Side-chain substitutions in a minibinder against a phosphoglycerate mutase

A site that mixes aromatic rings, charged groups and exposed backbone poses a chemical problem: a binder must cover the nonpolar surface without stranding polar atoms that have given up their water. The phosphoglycerate/bisphosphoglycerate mutase from Sphingomonadales offered such a site, spread over helices and loops, to a 65-residue minibinder. All structures were computer models, and all effects on binding were predicted from them rather than measured.

Target sequence: MSCYRLHLLRHGEPVQPGLMLGRTDMAPTPEGIDQCLRQARGLDVDQLIASHLERCRLPAEAIGAEQDMTPALDPRWRELDFGDWDGRAAADLDAEALGRFWADPDTSPPPGGERWSDLVDRISAALSGLTPRPTLILTHGGPMRAALHLLCGFDMSQLWSFDLPYGALLSFQVWPGEQPSAQLTGLGR

Starting binder sequence: MREFDEENVARSRQVVEYEGRVYRVVIVYDRATDTVYLYLDGEEVTDTDSDLFKDIIAKAALRWQ

A model of the two together, with the target as the first chain:
């Protein structure tokens, strides 16, 4: 079974920072789009996929225009649903509730939102359905950490050791299957 | 230092920059008491109403996205 290259690119900075952005559909800055373009140049990919949210879709459309590809939109690559916190400033939220979520996001999800395991499950389905060829996916910090968990076996306690700023690029060599395995081959910031 | 029943505790360890300083942050959630504890460079921040407690937690939460 042949392996393939997989690249996950975090969207650029949204126009309004400091908000809990799950399902809230917010555009990236023009500079954020440009950062994603720079990170994507030189990648040899046959398939371009993006979260449907504007902060991912708009950079993906720009990349696609440069590389003569139409991005396929897949909502499974969207960020964690922050439920009642969605679109609110993190500084305005109950700090103890945020602390519980941060320490234990599966047991203490955002009220009305997704558990960590819910996010992992939908990213697992997306990865299992992926055609095994060189791929770039525009996505968010949560899905990128879910992919690190699923492909490389990192647990929550280790996932925060990965610094994933806006425009961060994770690159993998993937061996496909029911439970795909991978090597992380690069982190470009 | 507090003693925890490890069967009922979740921890997260992160690095957070706040007001020009870099902190090693540990958040401990004790499920049995439904209580959150915050440690900065090993020192507990005991006032959960303080700006320091609130602002560190908010910064950590924003790293999710």
């Amino acid at each position: 079974m042949s392996c393939y290259r997989l690249h996950l690119l975090r969207h650029g900075e949204p126009v309004q920072p400091g908000l809990m952005l799950g399902r809230t559909d917010m555009a990236p800055t023009p500079e954020g789009i440009d950062q994603c373009l720079r990170q994507a140049r030189g990648l040899d990919v046959d398939q371009l996929i993006a979260s449907h949210l504007e902060r991912c879709r708009l950079p993906a459309e720009a990349i696609g225009a440069e590389q003569d590809m139409t991005p396929a939109l897949d909502p499974r690559w969207r960020e964690l649903d922050f439920g009642d916190w969605d679109g609110r400033a993190a500084a305005d939220l109950d700090a103890e509730a945020l602390g519980r979520f941060w320490a234990d996001p599966d047991t203490s999800p955002p009220p009305g939102g997704e558990r960590w395991s819910d996010l992992v499950d939908r990213i697992s389905a997306a990865l299992s359905g992926l055609t095994p060829r060189p791929t770039l996916i525009l996505t968010h910090g949560g899905p990128m950490r879910a992919a690190l968990h699923l492909l490389c076996g990192f647990d929550m306690s280790q996932l925060w050791s990965f610094d994933l700023p806006y425009g961060a690029l994770l690159s993998f060599q993937v061996w496909p299957g029911e439970q795909p395995s991978a090597q992380l081959t690069g982190l470009g910031r | 230092m507090r003693e925890f029943d490890e069967e009922n505790v979740a921890r997260s360890r992160q690095v957070v920059e706040y007001e020009g300083r870099v902190y090693r942050v540990v958040i401990v959630y004790d499920r049995a008491t439904d209580t959150v504890y915050l440690y900065l460079d090993g020192e507990e921040v005991t006032d959960t109403d303080s700006d320091l407690f609130k602002d560190i937690i908010a910064k950590a939460a924003l790293r999710w996205q």

The starting binder laid its strands against target residues 99 to 104 and its helix alongside them, with the end of its chain reaching toward the target's Arg10 and Phe82. Each variant was made from the best design so far, called the incumbent, and compared with it.

Variant 1. Ala61 to Met, in the binder's helix, was predicted to impair binding. Alanine had rested against the target's Met20 and Leu98, and methionine kept both while reaching Phe101 as well. The contacts therefore did not explain the loss, although a long, flexible side chain may have been awkward to accommodate there. The starting design remained the incumbent.

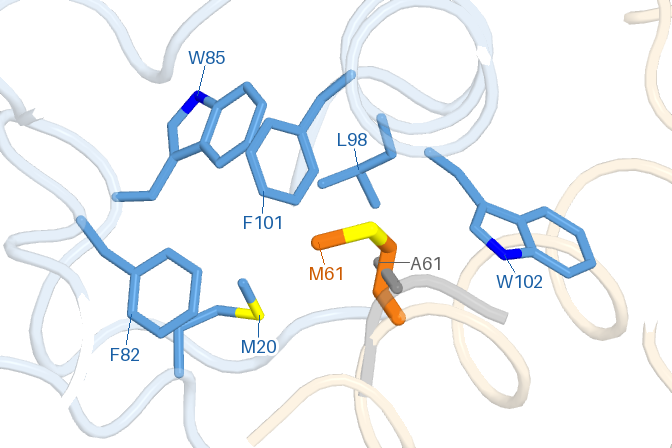
Ala61 to Met near the target's Met20, Leu98 and Phe101, with the old side chain gray, the new one orange and target residues blue. In every panel, a dashed line is a polar contact in that particular model; a bond that most other predictions lack is treated as absent in the text.

Variant 2. The binder bearing Gln14 to Ala, in its first strand, was predicted to hold the target better than the incumbent. Glutamine had lain against the target's Trp102 and Trp160, whereas alanine touched only Trp102. Nearby, the binder's Ser12 gained a hydrogen bond to the backbone of Trp102, and its Ala10 met the target's Ala103. Removing a polar amide from beside the rings may have let the strand settle more favorably. The substitution was carried forward.

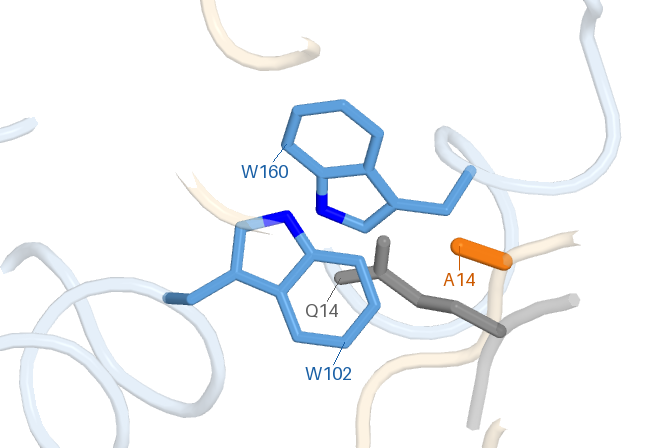
Gln14 to Ala beside the target's Trp102 and Trp160.

Variant 3. Ser12 to Arg and Trp64 to Phe together brought a predicted gain in affinity. On the first strand, arginine kept serine's contacts with the target's Trp102 and Trp160 and extended to Ala103 and Met156, hydrogen bonding to their backbones. Near the end of the binder's helix, tryptophan had occupied a pocket formed by the target's Leu80, Phe82, Phe101, Pro105, Trp116, Leu119 and Trp160. Phenylalanine reached all of these and kept the backbone hydrogen bond to Gly142, giving up only Trp102. Either substitution could have supplied the gain, and both entered the incumbent.

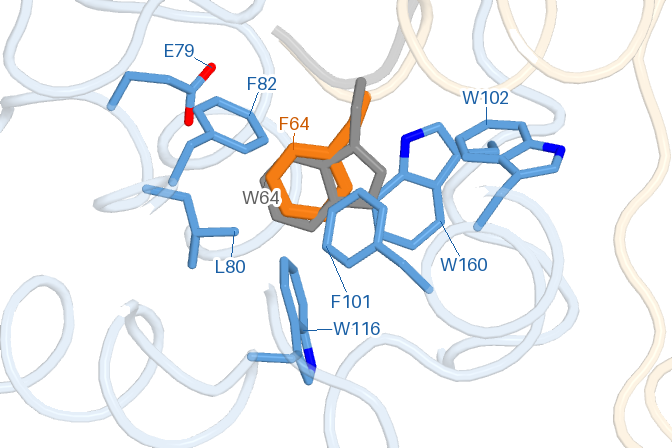
Trp64 to Phe among the target's Leu80, Phe82, Phe101, Trp102, Trp116 and Trp160.

Variant 4. Ala60 to Leu, in the binder's helix, was classed as preserving predicted affinity. Both residues lay against the target's Trp102, and leucine added a hydrogen bond to it through its own backbone. Meanwhile, the binder's Arg12 lost its bonds to the backbones of Trp102 and Met156. Gains and losses may have canceled, and the incumbent was kept.

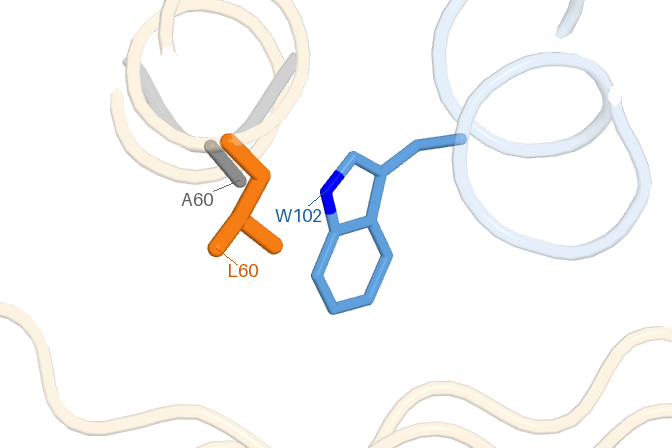
Ala60 to Leu beside the target's Trp102.

Variant 5. Introducing Gln65 to Phe at the binder's C-terminus greatly loosened its predicted grip. Glutamine had donated or accepted hydrogen bonds at the target's Leu19 and Leu21 backbone, while its own backbone bonded to Arg10 and Gly141. Phenylalanine lost all of these and lay instead against a largely nonpolar group including Leu80, Phe101 and Trp116. The added packing apparently could not replace the polar network, and the variant was discarded.

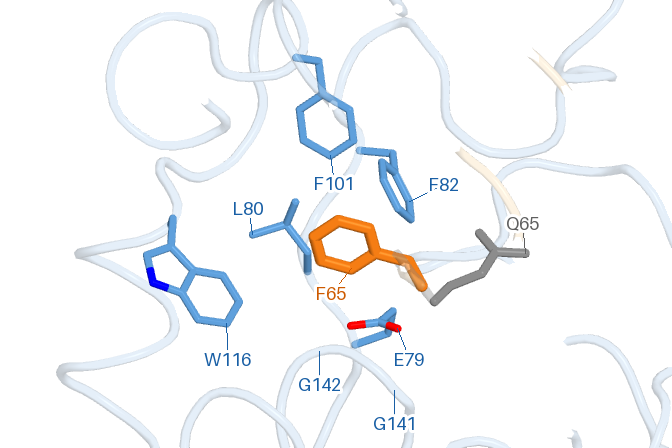
Gln65 to Phe near the target's Glu79, Leu80, Phe82, Phe101, Trp116 and Gly141.

Variant 6. For Tyr29 to Phe with Asp55 to Met, the prediction was little difference. On the binder's second strand, phenylalanine lay against the target's Arg100 as tyrosine had, and also touched Asp104. In the helix, methionine settled on the target's Ala91, which aspartate had only grazed. The tyrosine hydroxyl seemed dispensable and the extra nonpolar contact of little value, although opposing effects could not be excluded. Neither substitution was retained.

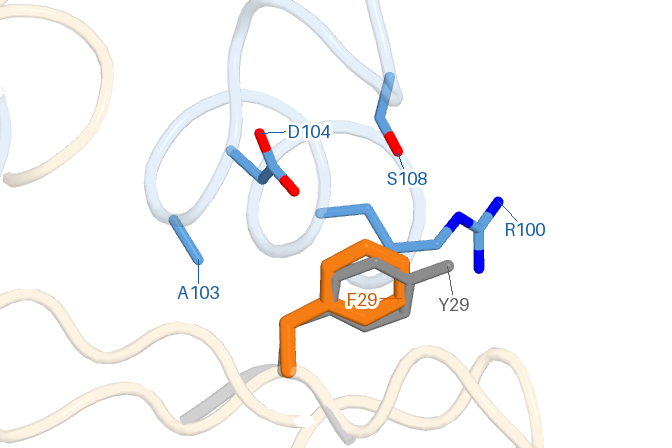
Tyr29 to Phe near the target's Arg100, Ala103 and Asp104.

Variant 7. Predicted binding was severely impaired by Phe64 to Leu. Of the pocket residues that had surrounded the ring, leucine kept only the target's Trp160, and it now touched Trp102. Its backbone bonded to the target's Arg145 instead of Gly142. Hydrophobicity alone was evidently insufficient, probably because a branched side chain could not reach as far as the flat ring. The incumbent kept Phe64.

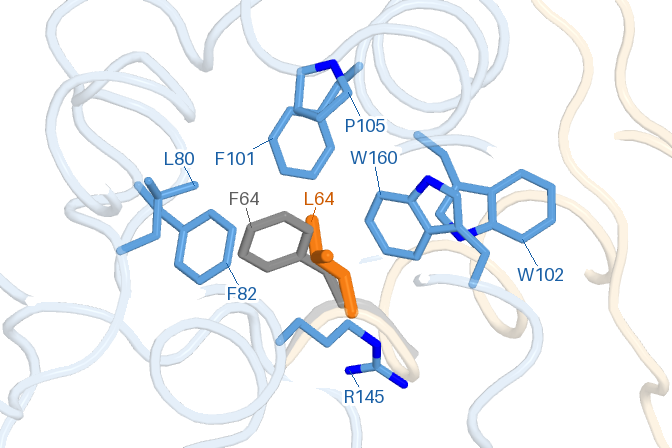
Phe64 to Leu among the target's Phe82, Phe101, Trp102, Arg145 and Trp160.

Variant 8. The binder bearing Arg31 to Gln and Gln65 to Glu was predicted to bind far worse than the incumbent. In a binder loop, the salt bridge from Arg31 to the target's Asp104 became a neutral hydrogen bond. At the terminus, glutamate formed a salt bridge with the target's Arg10 and still bonded to Leu21, but lost the bond to Leu19 and the packing against Glu79 and Phe82. This variant alone could not apportion the loss, and both substitutions were dropped.

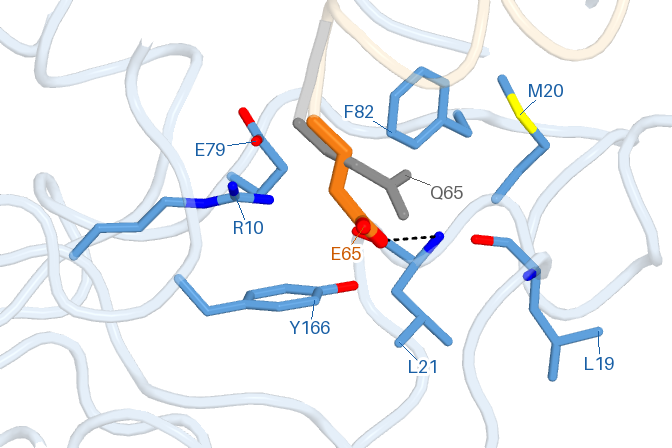
Gln65 to Glu near the target's Arg10, Leu19, Leu21, Glu79 and Phe82.

Variant 9. Ala60 to Tyr with Phe64 to Lys gave a large predicted loss of affinity. Tyrosine, like alanine, lay against the target's Trp102. Lysine abandoned most of the pocket, touching Trp102 and Trp160 and placing its positive charge near that of the target's Arg145. An emptied pocket and charge repulsion were plausible causes, although the tyrosine's share was unknown. The pair was not kept.

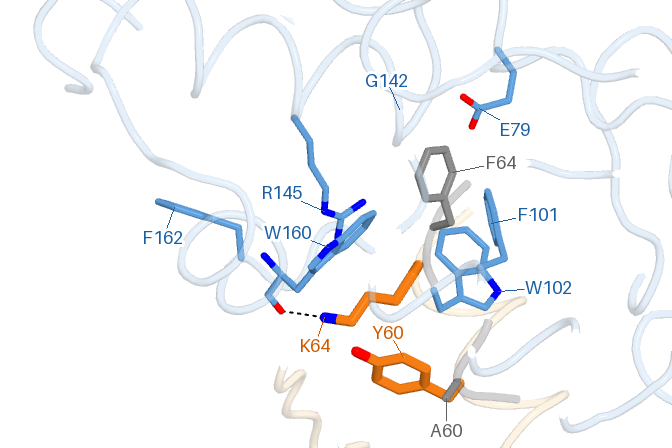
Phe64 to Lys and Ala60 to Tyr near the target's Phe101, Trp102, Arg145 and Trp160.

Variant 10. Phe64 to His was classed as lowering predicted affinity. Histidine kept the target's Phe101, Pro105 and Trp160 and added Trp102, but lost Leu80, Phe82, Trp116, Leu119 and the backbone bond to Gly142. Its smaller, more polar ring seemed only a partial substitute in this nonpolar pocket, though it cost less than leucine had. The incumbent stood.

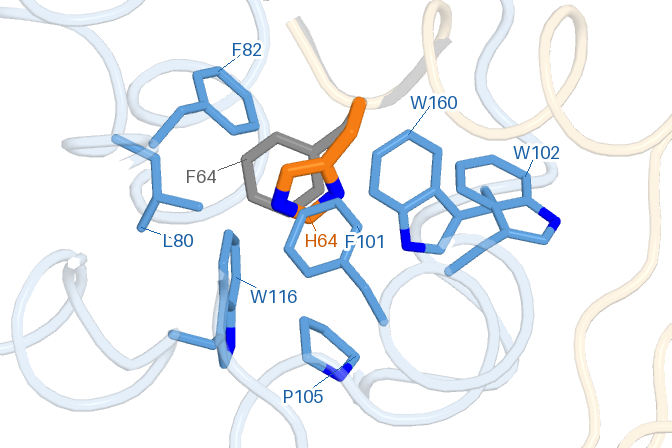
Phe64 to His among the target's Leu80, Phe82, Phe101, Pro105, Trp116 and Trp160.

Variant 11. Placing Phe64 to Val on the incumbent loosened its predicted grip. Valine touched only the target's Phe101 and Trp160, presumably leaving much of the pocket unfilled. It nevertheless fared better than the larger leucine, so size alone did not order the outcomes. Valine's retention of the backbone bond to Gly142 may have helped, although histidine had also outperformed leucine without that bond. The substitution was rejected.

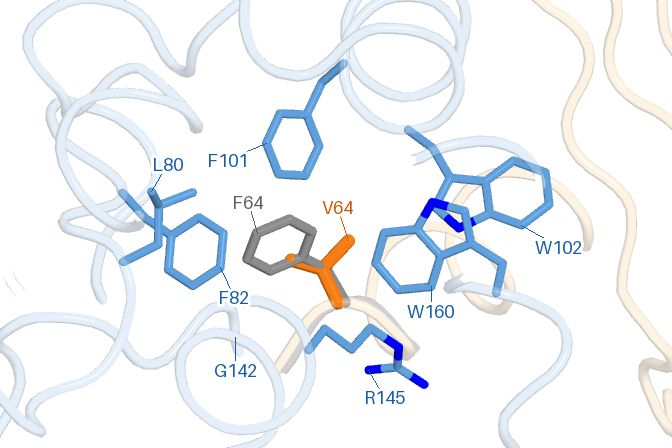
Phe64 to Val near the target's Phe101, Gly142 and Trp160.

Variant 12. For Gln65 to Glu alone, the prediction was much worse binding. The residue's backbone still bonded to the target's Arg10 and Gly141, but its bonds to the Leu19 and Leu21 backbone were lost. A carboxylate cannot donate hydrogen bonds as an amide can, and here it also lay against the target's Glu79, where repulsion was likely. This substitution was thus enough to produce a large loss like that of variant 8, leaving the effect of Arg31 to Gln unresolved. Gln65 stayed.

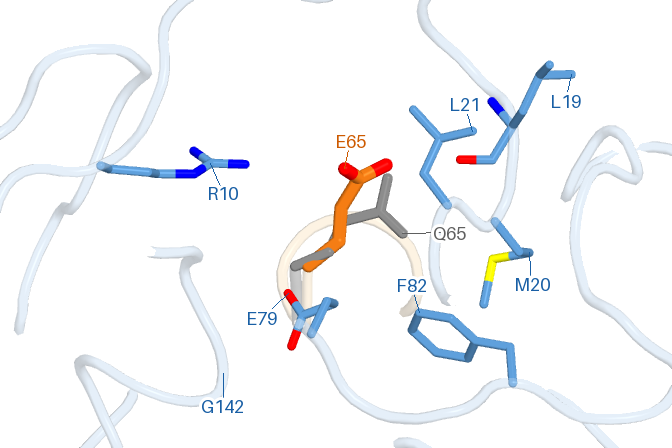
Gln65 to Glu near the target's Arg10, Leu19, Leu21 and Glu79.

Variant 13. Predicted binding was impaired by Ile27 to Leu with Ala58 to Leu. On the binder's second strand, Leu27 kept isoleucine's contacts with the target's Gly99 and Trp102 and added Ala103. In the helix, Leu58 touched the target's Ala90 and Ala91, as alanine had. These contacts offered no clear explanation, although the binder's Arg12 lost its bond to the target's Met156 and a subtle shift in fit was possible. Neither substitution was adopted.

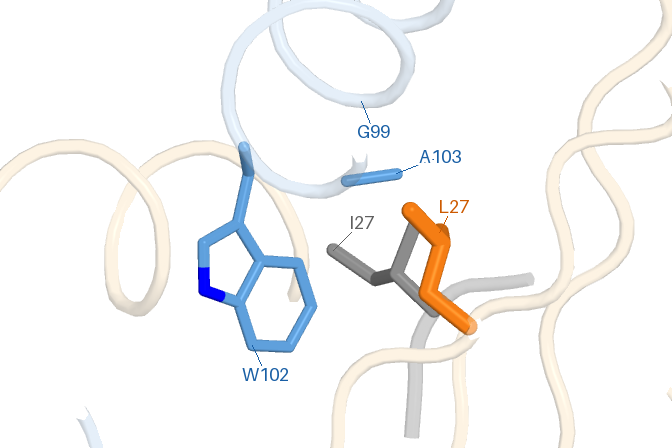
Ile27 to Leu beside the target's Gly99, Trp102 and Ala103.

Variant 14. The binder bearing Ile27 to Trp and Ala60 to Lys was predicted to hold the target far less well than the incumbent. Both new residues touched the target's Trp102, but position 27 lost Gly99, and the binder's Arg12 lost its bonds to the Trp102 and Met156 backbones. Two long side chains may have crowded the same target ring, though neither could be blamed individually. The incumbent was unchanged.

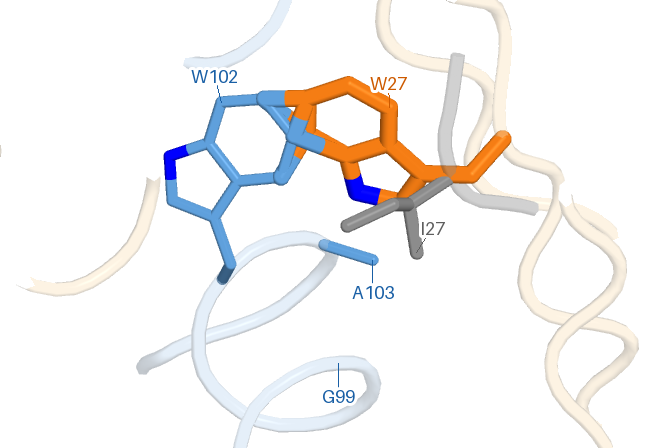
Ile27 to Trp beside the target's Gly99, Trp102 and Ala103.

Variant 15. Lys54 to Arg, in the binder's helix, had no appreciable effect on predicted affinity. Both side chains rested on the target's Ala95 without forming a salt bridge. The contact probably depended on the aliphatic stem that the two share, and lysine was kept.

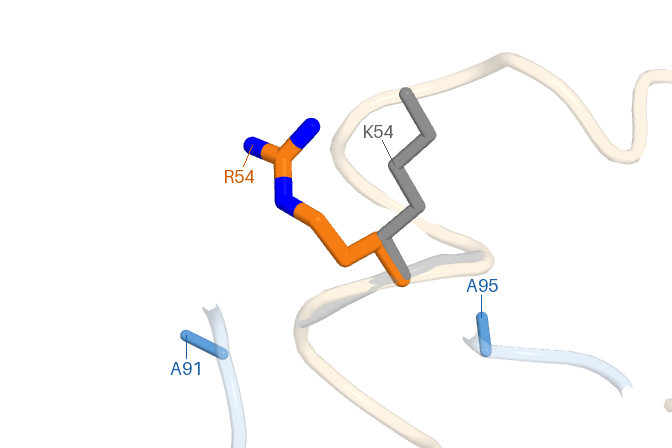
Lys54 to Arg near the target's Ala91 and Ala95.

Variant 16. Arg12 to Lys with Arg63 to Lys was classed as enhancing predicted affinity. Lys12 still lay against the target's Trp102, Ala103, Met156 and Trp160, but of arginine's backbone partners it kept only Trp102. In the helix, Lys63 stayed against Trp102 and gained a hydrogen bond from its own backbone to Trp160. The slimmer side chains may have fitted better around these rings, but their contributions were not separated. Both were carried forward.

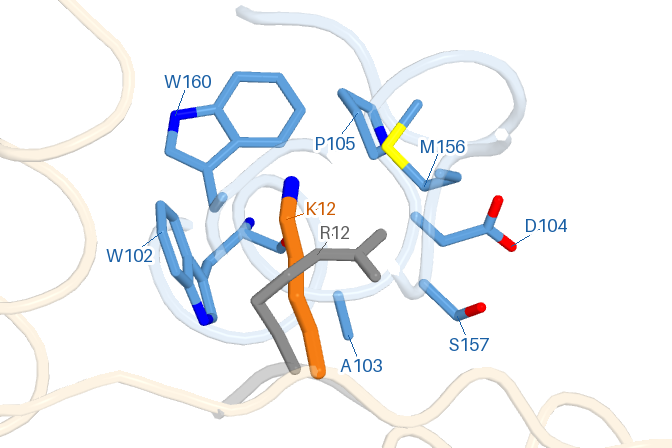
Arg12 to Lys near the target's Trp102, Ala103, Met156 and Trp160.

Variant 16 was the best design overall. It differed from the start by Ser12 to Lys, Gln14 to Ala, Arg63 to Lys and Trp64 to Phe, and was predicted to bind far better, with a confidently modeled interface.

Final binder sequence: MREFDEENVARKRAVVEYEGRVYRVVIVYDRATDTVYLYLDGEEVTDTDSDLFKDIIAKAALKFQ

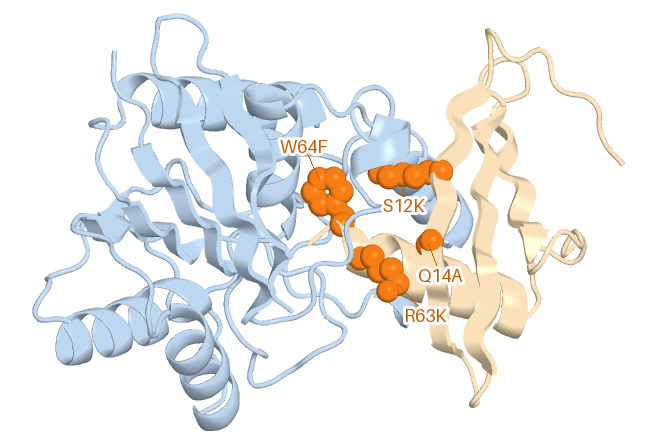
The whole final complex, with the target pale blue, the binder pale orange and the side chains that differ from the start as orange spheres.

For this target, the predictions favored two neighboring anchors above all. Binder position 64 called for a large nonpolar ring in the pocket lined by the target's Leu80, Phe82, Phe101 and Trp116. Phenylalanine served well, while leucine, valine, histidine and the lysine-bearing pair all fell short. Position 65 called for glutamine, whose neutral amide could bond to the target's backbone at Leu19 and Leu21, and both a carboxylate and an aromatic ring were strongly disfavored there.

Around the target's Trp102 and Trp160, the predictions favored alanine at binder position 14 and, as a pair, lysines at 12 and 63. The best design also kept Ile27 and the Arg31 salt bridge to the target's Asp104, although neither was tested alone. Binder positions 54 and 60 tolerated arginine and leucine, respectively, without benefit. Added bulk was best avoided at 61, as were the larger pairs tried at 27 with 58 or 60. In these models, touching more of the target counted for less than filling the aromatic pocket and satisfying the polar backbone beside it.